Client: An isoleucine on a strand, with lysine-rich loops nearby, marks the site on my target, a Transcobalamin-like C-terminal domain-containing protein from Lactobacillaceae.

The target sequence is: MLKRKTLPVLLMSVFLLTGCSTQANSDHKSAKPSSVTVTYRLKNGHKTLGTKKVHVKKGAKVITGLRKAWPVKVKKGIVTAIDGRQQNEKQNKYWMYTVNGKSAKKGVEQQKVSDQGHVVFTLQKTQQ

My starting minibinder, 78 residues long, is: NNDDEEDFKDFVAYMRQLLTIQLAPLLKKLAEAAKKGGSKKAKKEIEKIIRQIINVLRRFLRKFLEYFFEALAKKAKQ

Folding the sequences together gives this model.
Amino acid sequence: MLKRKTLPVLLMSVFLLTGCSTQANSDHKSAKPSSVTVTYRLKNGHKTLGTKKVHVKKGAKVITGLRKAWPVKVKKGIVTAIDGRQQNEKQNKYWMYTVNGKSAKKGVEQQKVSDQGHVVFTLQKTQQ
Amino acid sequence: NNDDEEDFKDFVAYMRQLLTIQLAPLLKKLAEAAKKGGSKKAKKEIEKIIRQIINVLRRFLRKFLEYFFEALAKKAKQ
């Protein structure tokens, strides 16, 4: 049974829940080639925690797809937690990321993604 | 050119953000340790924190040099 008040919420929820790849530029259809597919991988050291493919608008930033894949905390432009896994400053463990196999040179709010791109976030101890 | 300048600005901003996140806790620990005075234990703790700070700075210097040399190599290939 569909309630009148739940229809706008369902639309917003459908947009958010199914919008992990279905923003305005790719709404259930590949009618426009402005959507790209990006693979996000989450690691703890060498251990893969998860891999997700997301659909985002062409030119989207790394943070956009990351938030579609997992809950994320950001402080001062830096990712501090992904999927409940917090950085550990006492152990020098931080979330670092690569884009297409190369160490990131931009923050998650500036780095753009590419179609068929691979973004890997690793919770790792920074090395001397 | 404009693209290289924007990339450098983004890189510097990113380095500053990372440095702030990683260095600020160590600077706070250093200030706390300095308040404990000149005991032998306090001096050893201060030395440890300073080594950690130097290691952070060394890692960031390396990142900056790597960026700079990659930019030079790109320019030499054009």

Consultant: That residue is the target's Ile78. The binder's first helix lies across it, while the second reaches the target's Lys105 and its tail around Thr126. Every structure and binding verdict here is computed, and none has been checked by experiment. Each candidate is compared with the best design so far, which we call the template.

Client: Is this binder improved by L18I in the first helix with E70Q in the second?

Consultant: It appears not; predicted binding worsens. The binder's Leu18 rests against the target's Ile78 and Met96, whereas isoleucine only grazes Ile78. Neutral Gln70 gives up the salt bridge to the target's Lys105, and some contacts with the target's tail also go. Either change could be responsible.

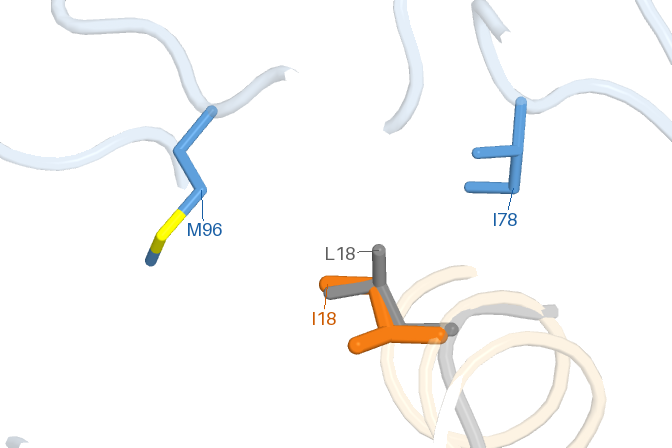
L18I beside the target's Ile78 and Met96, with the old side chain gray, the new one orange and target residues blue. Here and below, any dashes link polar atoms that lie close in one sampled model; some don't hold up in repeat predictions, and the text doesn't count them.

Client: Would a candidate with Q17F and L18V bind less well than the template?

Consultant: Yes, far less well in the prediction. The binder's Gln17 and Leu18 both lie against the target's Ile78, and the candidate has no reliable placement. Valine, like isoleucine, branches near the backbone and may suit this helical position poorly, but the bulky phenylalanine could also be at fault.

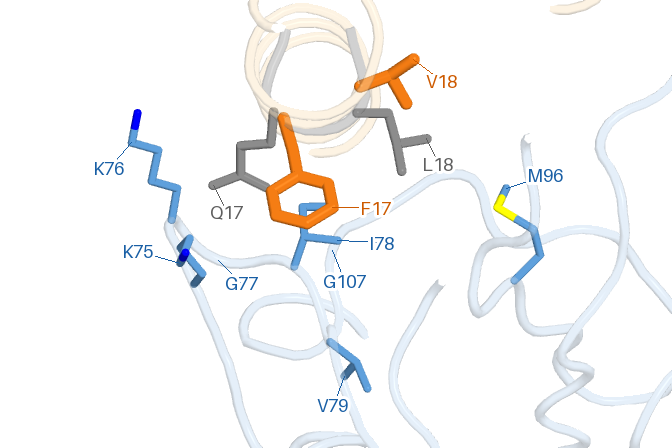
Q17F and L18V laid onto the template's pose, near the target's Gly77, Ile78 and Met96.

Client: Does Y14E, in the first helix, weaken the interaction?

Consultant: Yes, the modelled interaction weakens greatly. The binder's Tyr14 fits between the target's Ile78 and the loop from Ala104 to Gly107; with glutamate, no trustworthy arrangement emerges. Despite the lysines in that loop, a negative charge apparently cannot replace a broad ring.

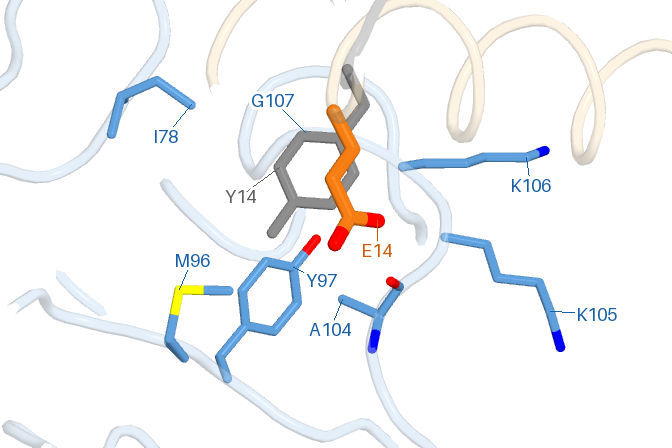
Y14E overlaid on the template's pose, with the target's Ile78 and Ala104 to Gly107.

Client: True or false: I21L, further along that helix, strengthens binding.

Consultant: False; computed binding is essentially unchanged. The binder's Ile21 touches the target's Ile78 and Tyr94, while leucine keeps only Tyr94. Some other contacts fade too, yet this greasy substitute seems tolerated. The template stays.

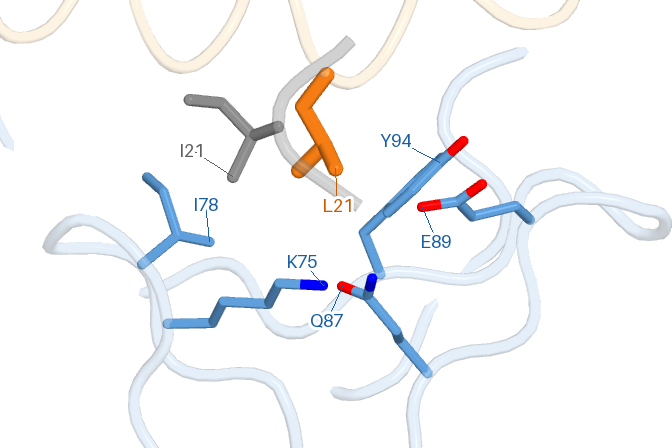
I21L with the target's Ile78 and Tyr94.

Client: Is the Y14D candidate worth pursuing for binding?

Consultant: No, it is predicted to bind far worse. Where tyrosine spans the target's Ile78 and lysine loop, aspartate leaves the binder's position uncertain. Being charged and even shorter than glutamate, it probably cannot cover that surface.

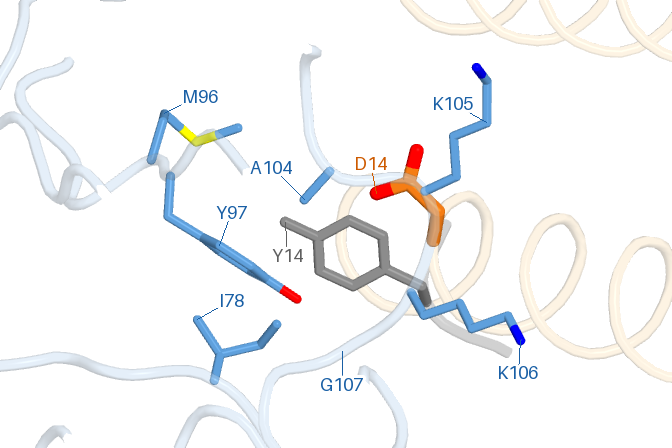
Y14D set on the template's pose, near the target's Ile78, Lys105 and Lys106.

Client: Is the binder improved by Q52D and K63Y, both in the second helix?

Consultant: It appears so; predicted binding improves. The binder's Gln52 has no steady partner, but Asp52 hydrogen-bonds to the target's Asn92. The binder's Lys63 only brushes the target's Met96, whereas Tyr63 lies against Met96 and Ser103, plausibly because a ring offers more packing surface. Other contacts shift both ways, and neither change earns sole credit. This becomes the template.

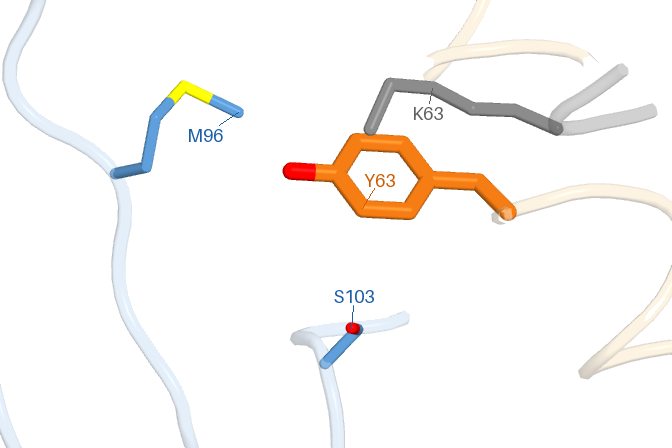
K63Y with the target's Met96 and Ser103.

Client: Would a candidate with D7E and E66Y bind less well than this new template?

Consultant: Yes, it is expected to bind far less well. The binder's Asp7, early in the first helix, forms a salt bridge with the target's Lys106, and Glu66, in the second, hydrogen-bonds to the target's Ser103. The candidate cannot be placed with confidence, so the contacts don't reveal which change hurts.

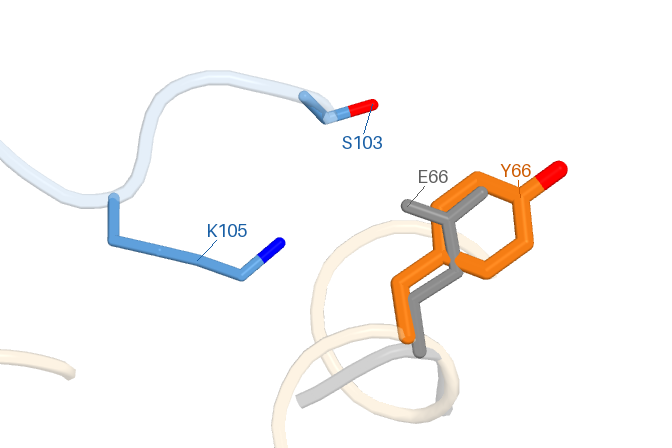
E66Y laid onto the template's pose, beside the target's Ser103 and Lys105.

Client: Do Y14L and L26V, both in the first helix, weaken the interaction?

Consultant: Yes, severely, by prediction. No dependable complex emerges. The binder's Leu26 hardly reaches the target's Asn92, so losing the well-packed Tyr14 ring is the likelier cause, though that is an inference.

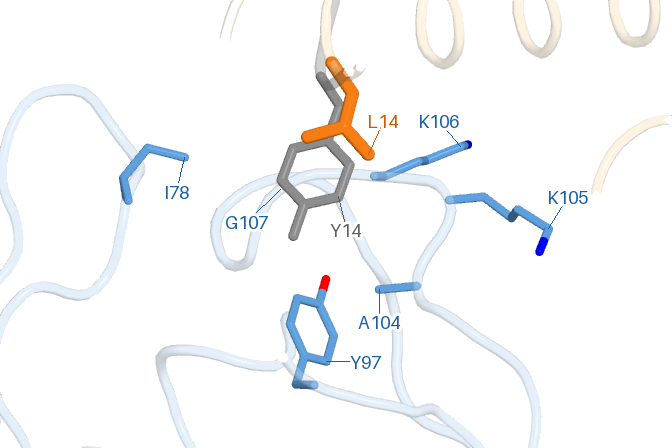
Y14L overlaid on the template's pose, near the target's Ile78 and Lys105.

Client: True or false: Q22R with E66L strengthens binding.

Consultant: False; modelled binding gets much weaker. Arg22, in the first helix, touches the target's Tyr94 just as glutamine does. Leucine, however, cannot make Glu66's hydrogen bond to the target's Ser103, and the binder's Tyr63 loses its packing on Met96 and Ser103. Both candidates lacking Glu66 fare badly, which suggests it matters, but neither isolates it.

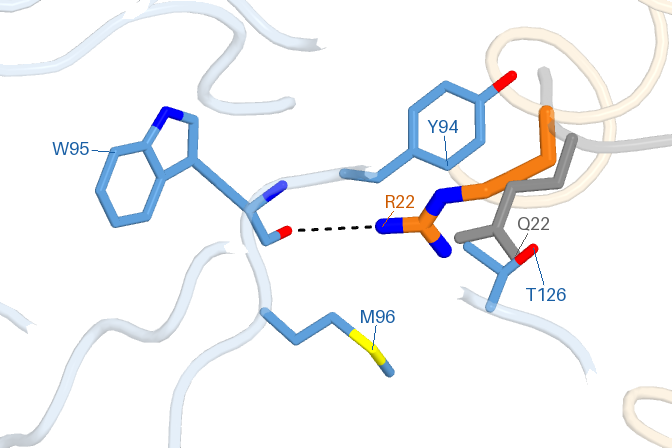
Q22R with the target's Tyr94, Trp95 and Met96.

Client: Is a candidate with Y14F and Q22R worth pursuing?

Consultant: No, its computed binding is far worse. The template's contacts, Tyr14 with the target's lysine loop and Gln22 with its Tyr94, give way to an uncertain arrangement. Phenylalanine keeps the ring, so the missing hydroxyl may matter, but Q22R appears in the previous candidate too and could be the cause.

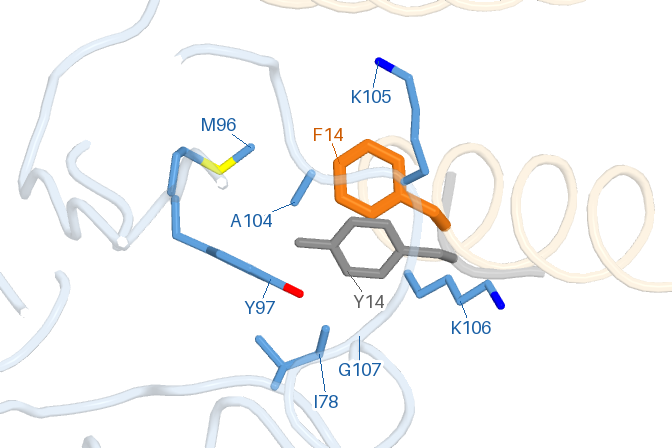
Y14F set on the template's pose, with the target's Ile78 and Ala104 to Gly107.

Client: Is the binder improved by V56N and F60Y in the second helix?

Consultant: It appears so; the prediction is for tighter binding. The binder's Val56 simply leans on the target's Thr126. Asparagine keeps that contact and hydrogen-bonds to both Asn92 and Thr126, although the binder's Asp52 loses its own bond to Asn92. An amide seems to suit this polar patch. Neither ring at binder position 60 steadily touches the target, but an indirect effect is possible. Both changes enter the template.

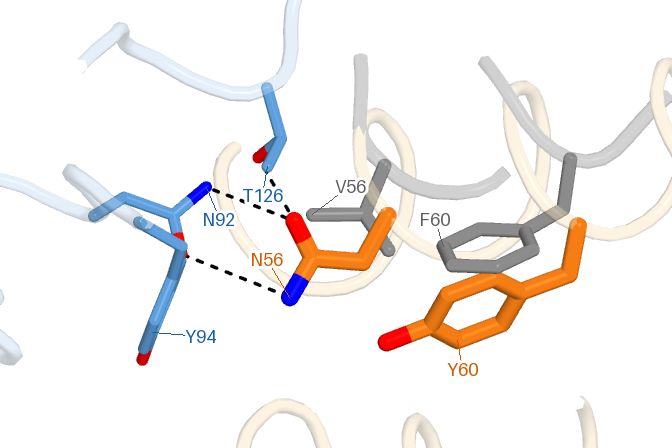
V56N and F60Y with the target's Asn92, Tyr94 and Thr126.

Client: Would Y14V with D52E bind less well than that template?

Consultant: Yes, far less well, as modelled. The template's Asp52 rests on the target's Asn92 and its Tyr14 on Ile78 and the lysine loop, but the candidate finds no convincing position. Valine is probably too small to stand in for tyrosine, though the longer acid may contribute.

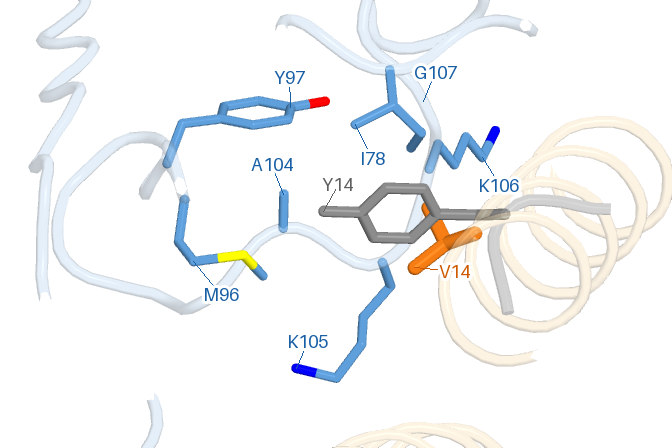
Y14V laid onto the template's pose, near the target's Ile78 and Lys106.

Client: Does Y14L with E70I weaken the interaction?

Consultant: Yes, the predicted interaction weakens sharply, and the placement is again unreliable. In this template the binder's Glu70 only skims the target's Lys102, so suspicion falls mainly on replacing Tyr14.

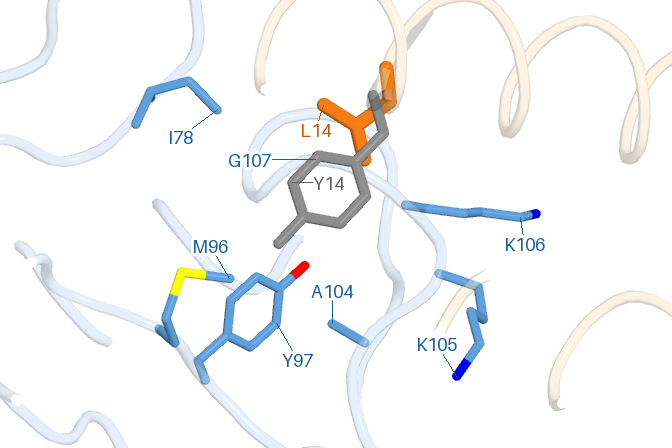
Y14L overlaid on the template's pose, with the target's Ile78, Met96 and Lys105.

Client: True or false: Y14D with T20E, both in the first helix, strengthens binding.

Consultant: False; expected binding is much weaker. The binder's Thr20 makes only glancing contact with the target's Lys76, and the candidate's contacts are too uncertain to read. Y14D is very damaging alone in the starting design, so it could account for this.

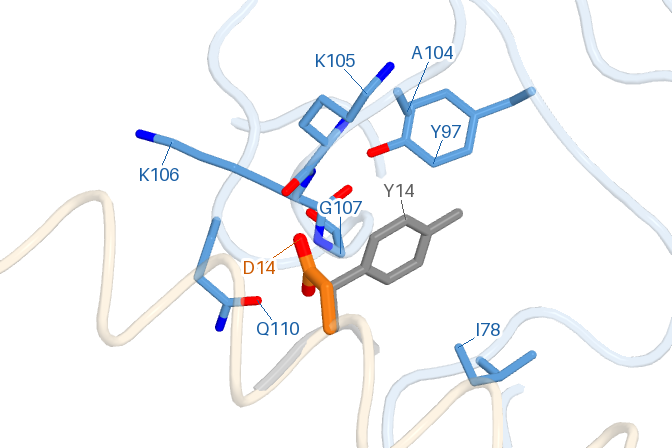
Y14D set on the template's pose, beside the target's Ile78, Lys106 and Gln110.

Client: Is K29R, late in the first helix, worth pursuing?

Consultant: Yes, it is predicted to bind better. The binder's Lys29 scarcely reaches the target's Glu89 and Lys90. Arginine hydrogen-bonds to the backbone of Glu89 and lies against Lys90, probably because its broad tip reaches the backbone oxygen more readily. This becomes the template.

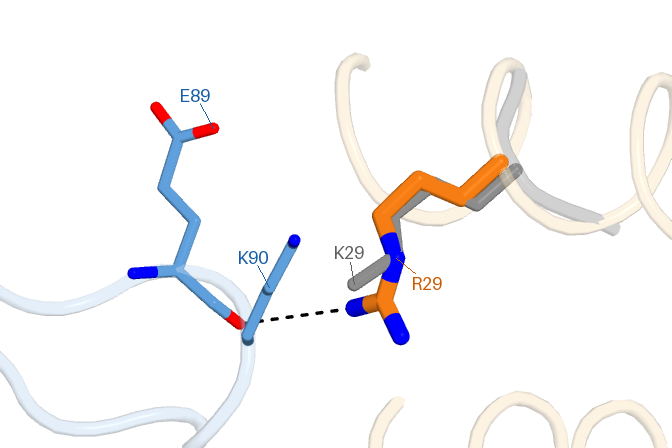
K29R with the target's Glu89 and Lys90.

Client: Is the binder improved by E45K in the second helix?

Consultant: It appears not; computed binding stays about the same. Neither side chain has a steady partner on the target, which may be why reversing the charge matters little. The binder's Asn56 loses its contacts with the target's Thr126 at no evident cost. The template keeps Glu45.

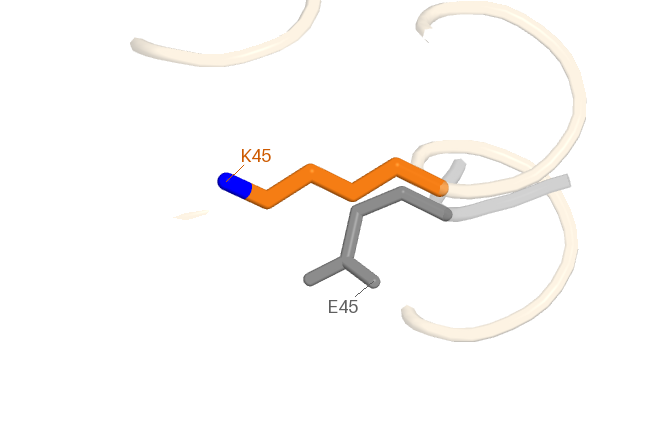
E45K, with no target residue close enough to be drawn.

Client: Would T20E with Y63L bind less well than the template?

Consultant: No, about as well, by prediction. The binder's Thr20 now rests on the target's Lys76, and glutamate adds a salt bridge there. Leu63 only grazes the target's Met96, Ser103 and Lys105, where tyrosine fits closely. A gain may offset a loss, or both may be minor. Neither change is kept.

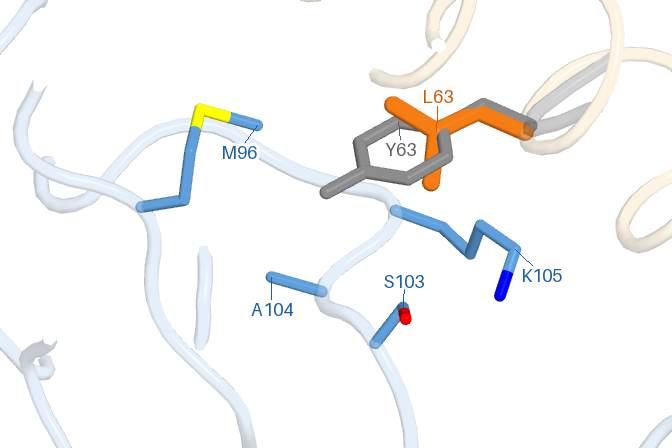
Y63L with the old binder laid onto the new pose, near the target's Met96, Ser103 and Lys105.

Client: Which design comes out best overall?

Consultant: The one carrying Q52D, K63Y, V56N, F60Y and K29R. Its interface is modelled with confidence, and it is predicted to bind far better than the start.

Its sequence is: NNDDEEDFKDFVAYMRQLLTIQLAPLLKRLAEAAKKGGSKKAKKEIEKIIRDIINNLRRYLRYFLEYFFEALAKKAKQ

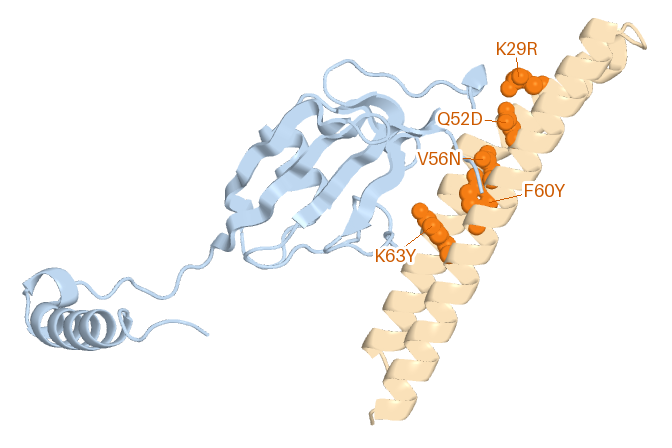
The final complex, with the target pale blue, the binder pale orange and side chains that differ from the start as orange spheres.

Client: What does this target want from a binder?

Consultant: The predictions favor tyrosine at binder position 14, between the target's Ile78 and lysine loop, supported by leucine at 18 and isoleucine or leucine at 21. Around that core, the best design pairs its Asp7 and Asp10 with the target's Lys106, and its Glu66 with Lys105.

They also favor arginine at binder position 29, reaching the backbone of the target's Glu89. Short polar side chains at 52 and 56 seem to suit the target's Asn92 and Thr126 patch, and tyrosine at 63 its Met96, though these gains come from paired changes.

Above all, the predictions argue against acidic or smaller aliphatic residues at binder position 14. With less certainty, since each comes with another change, they also discourage phenylalanine at 14 or 17, valine or isoleucine at 18, arginine at 22 and the loss of Glu66.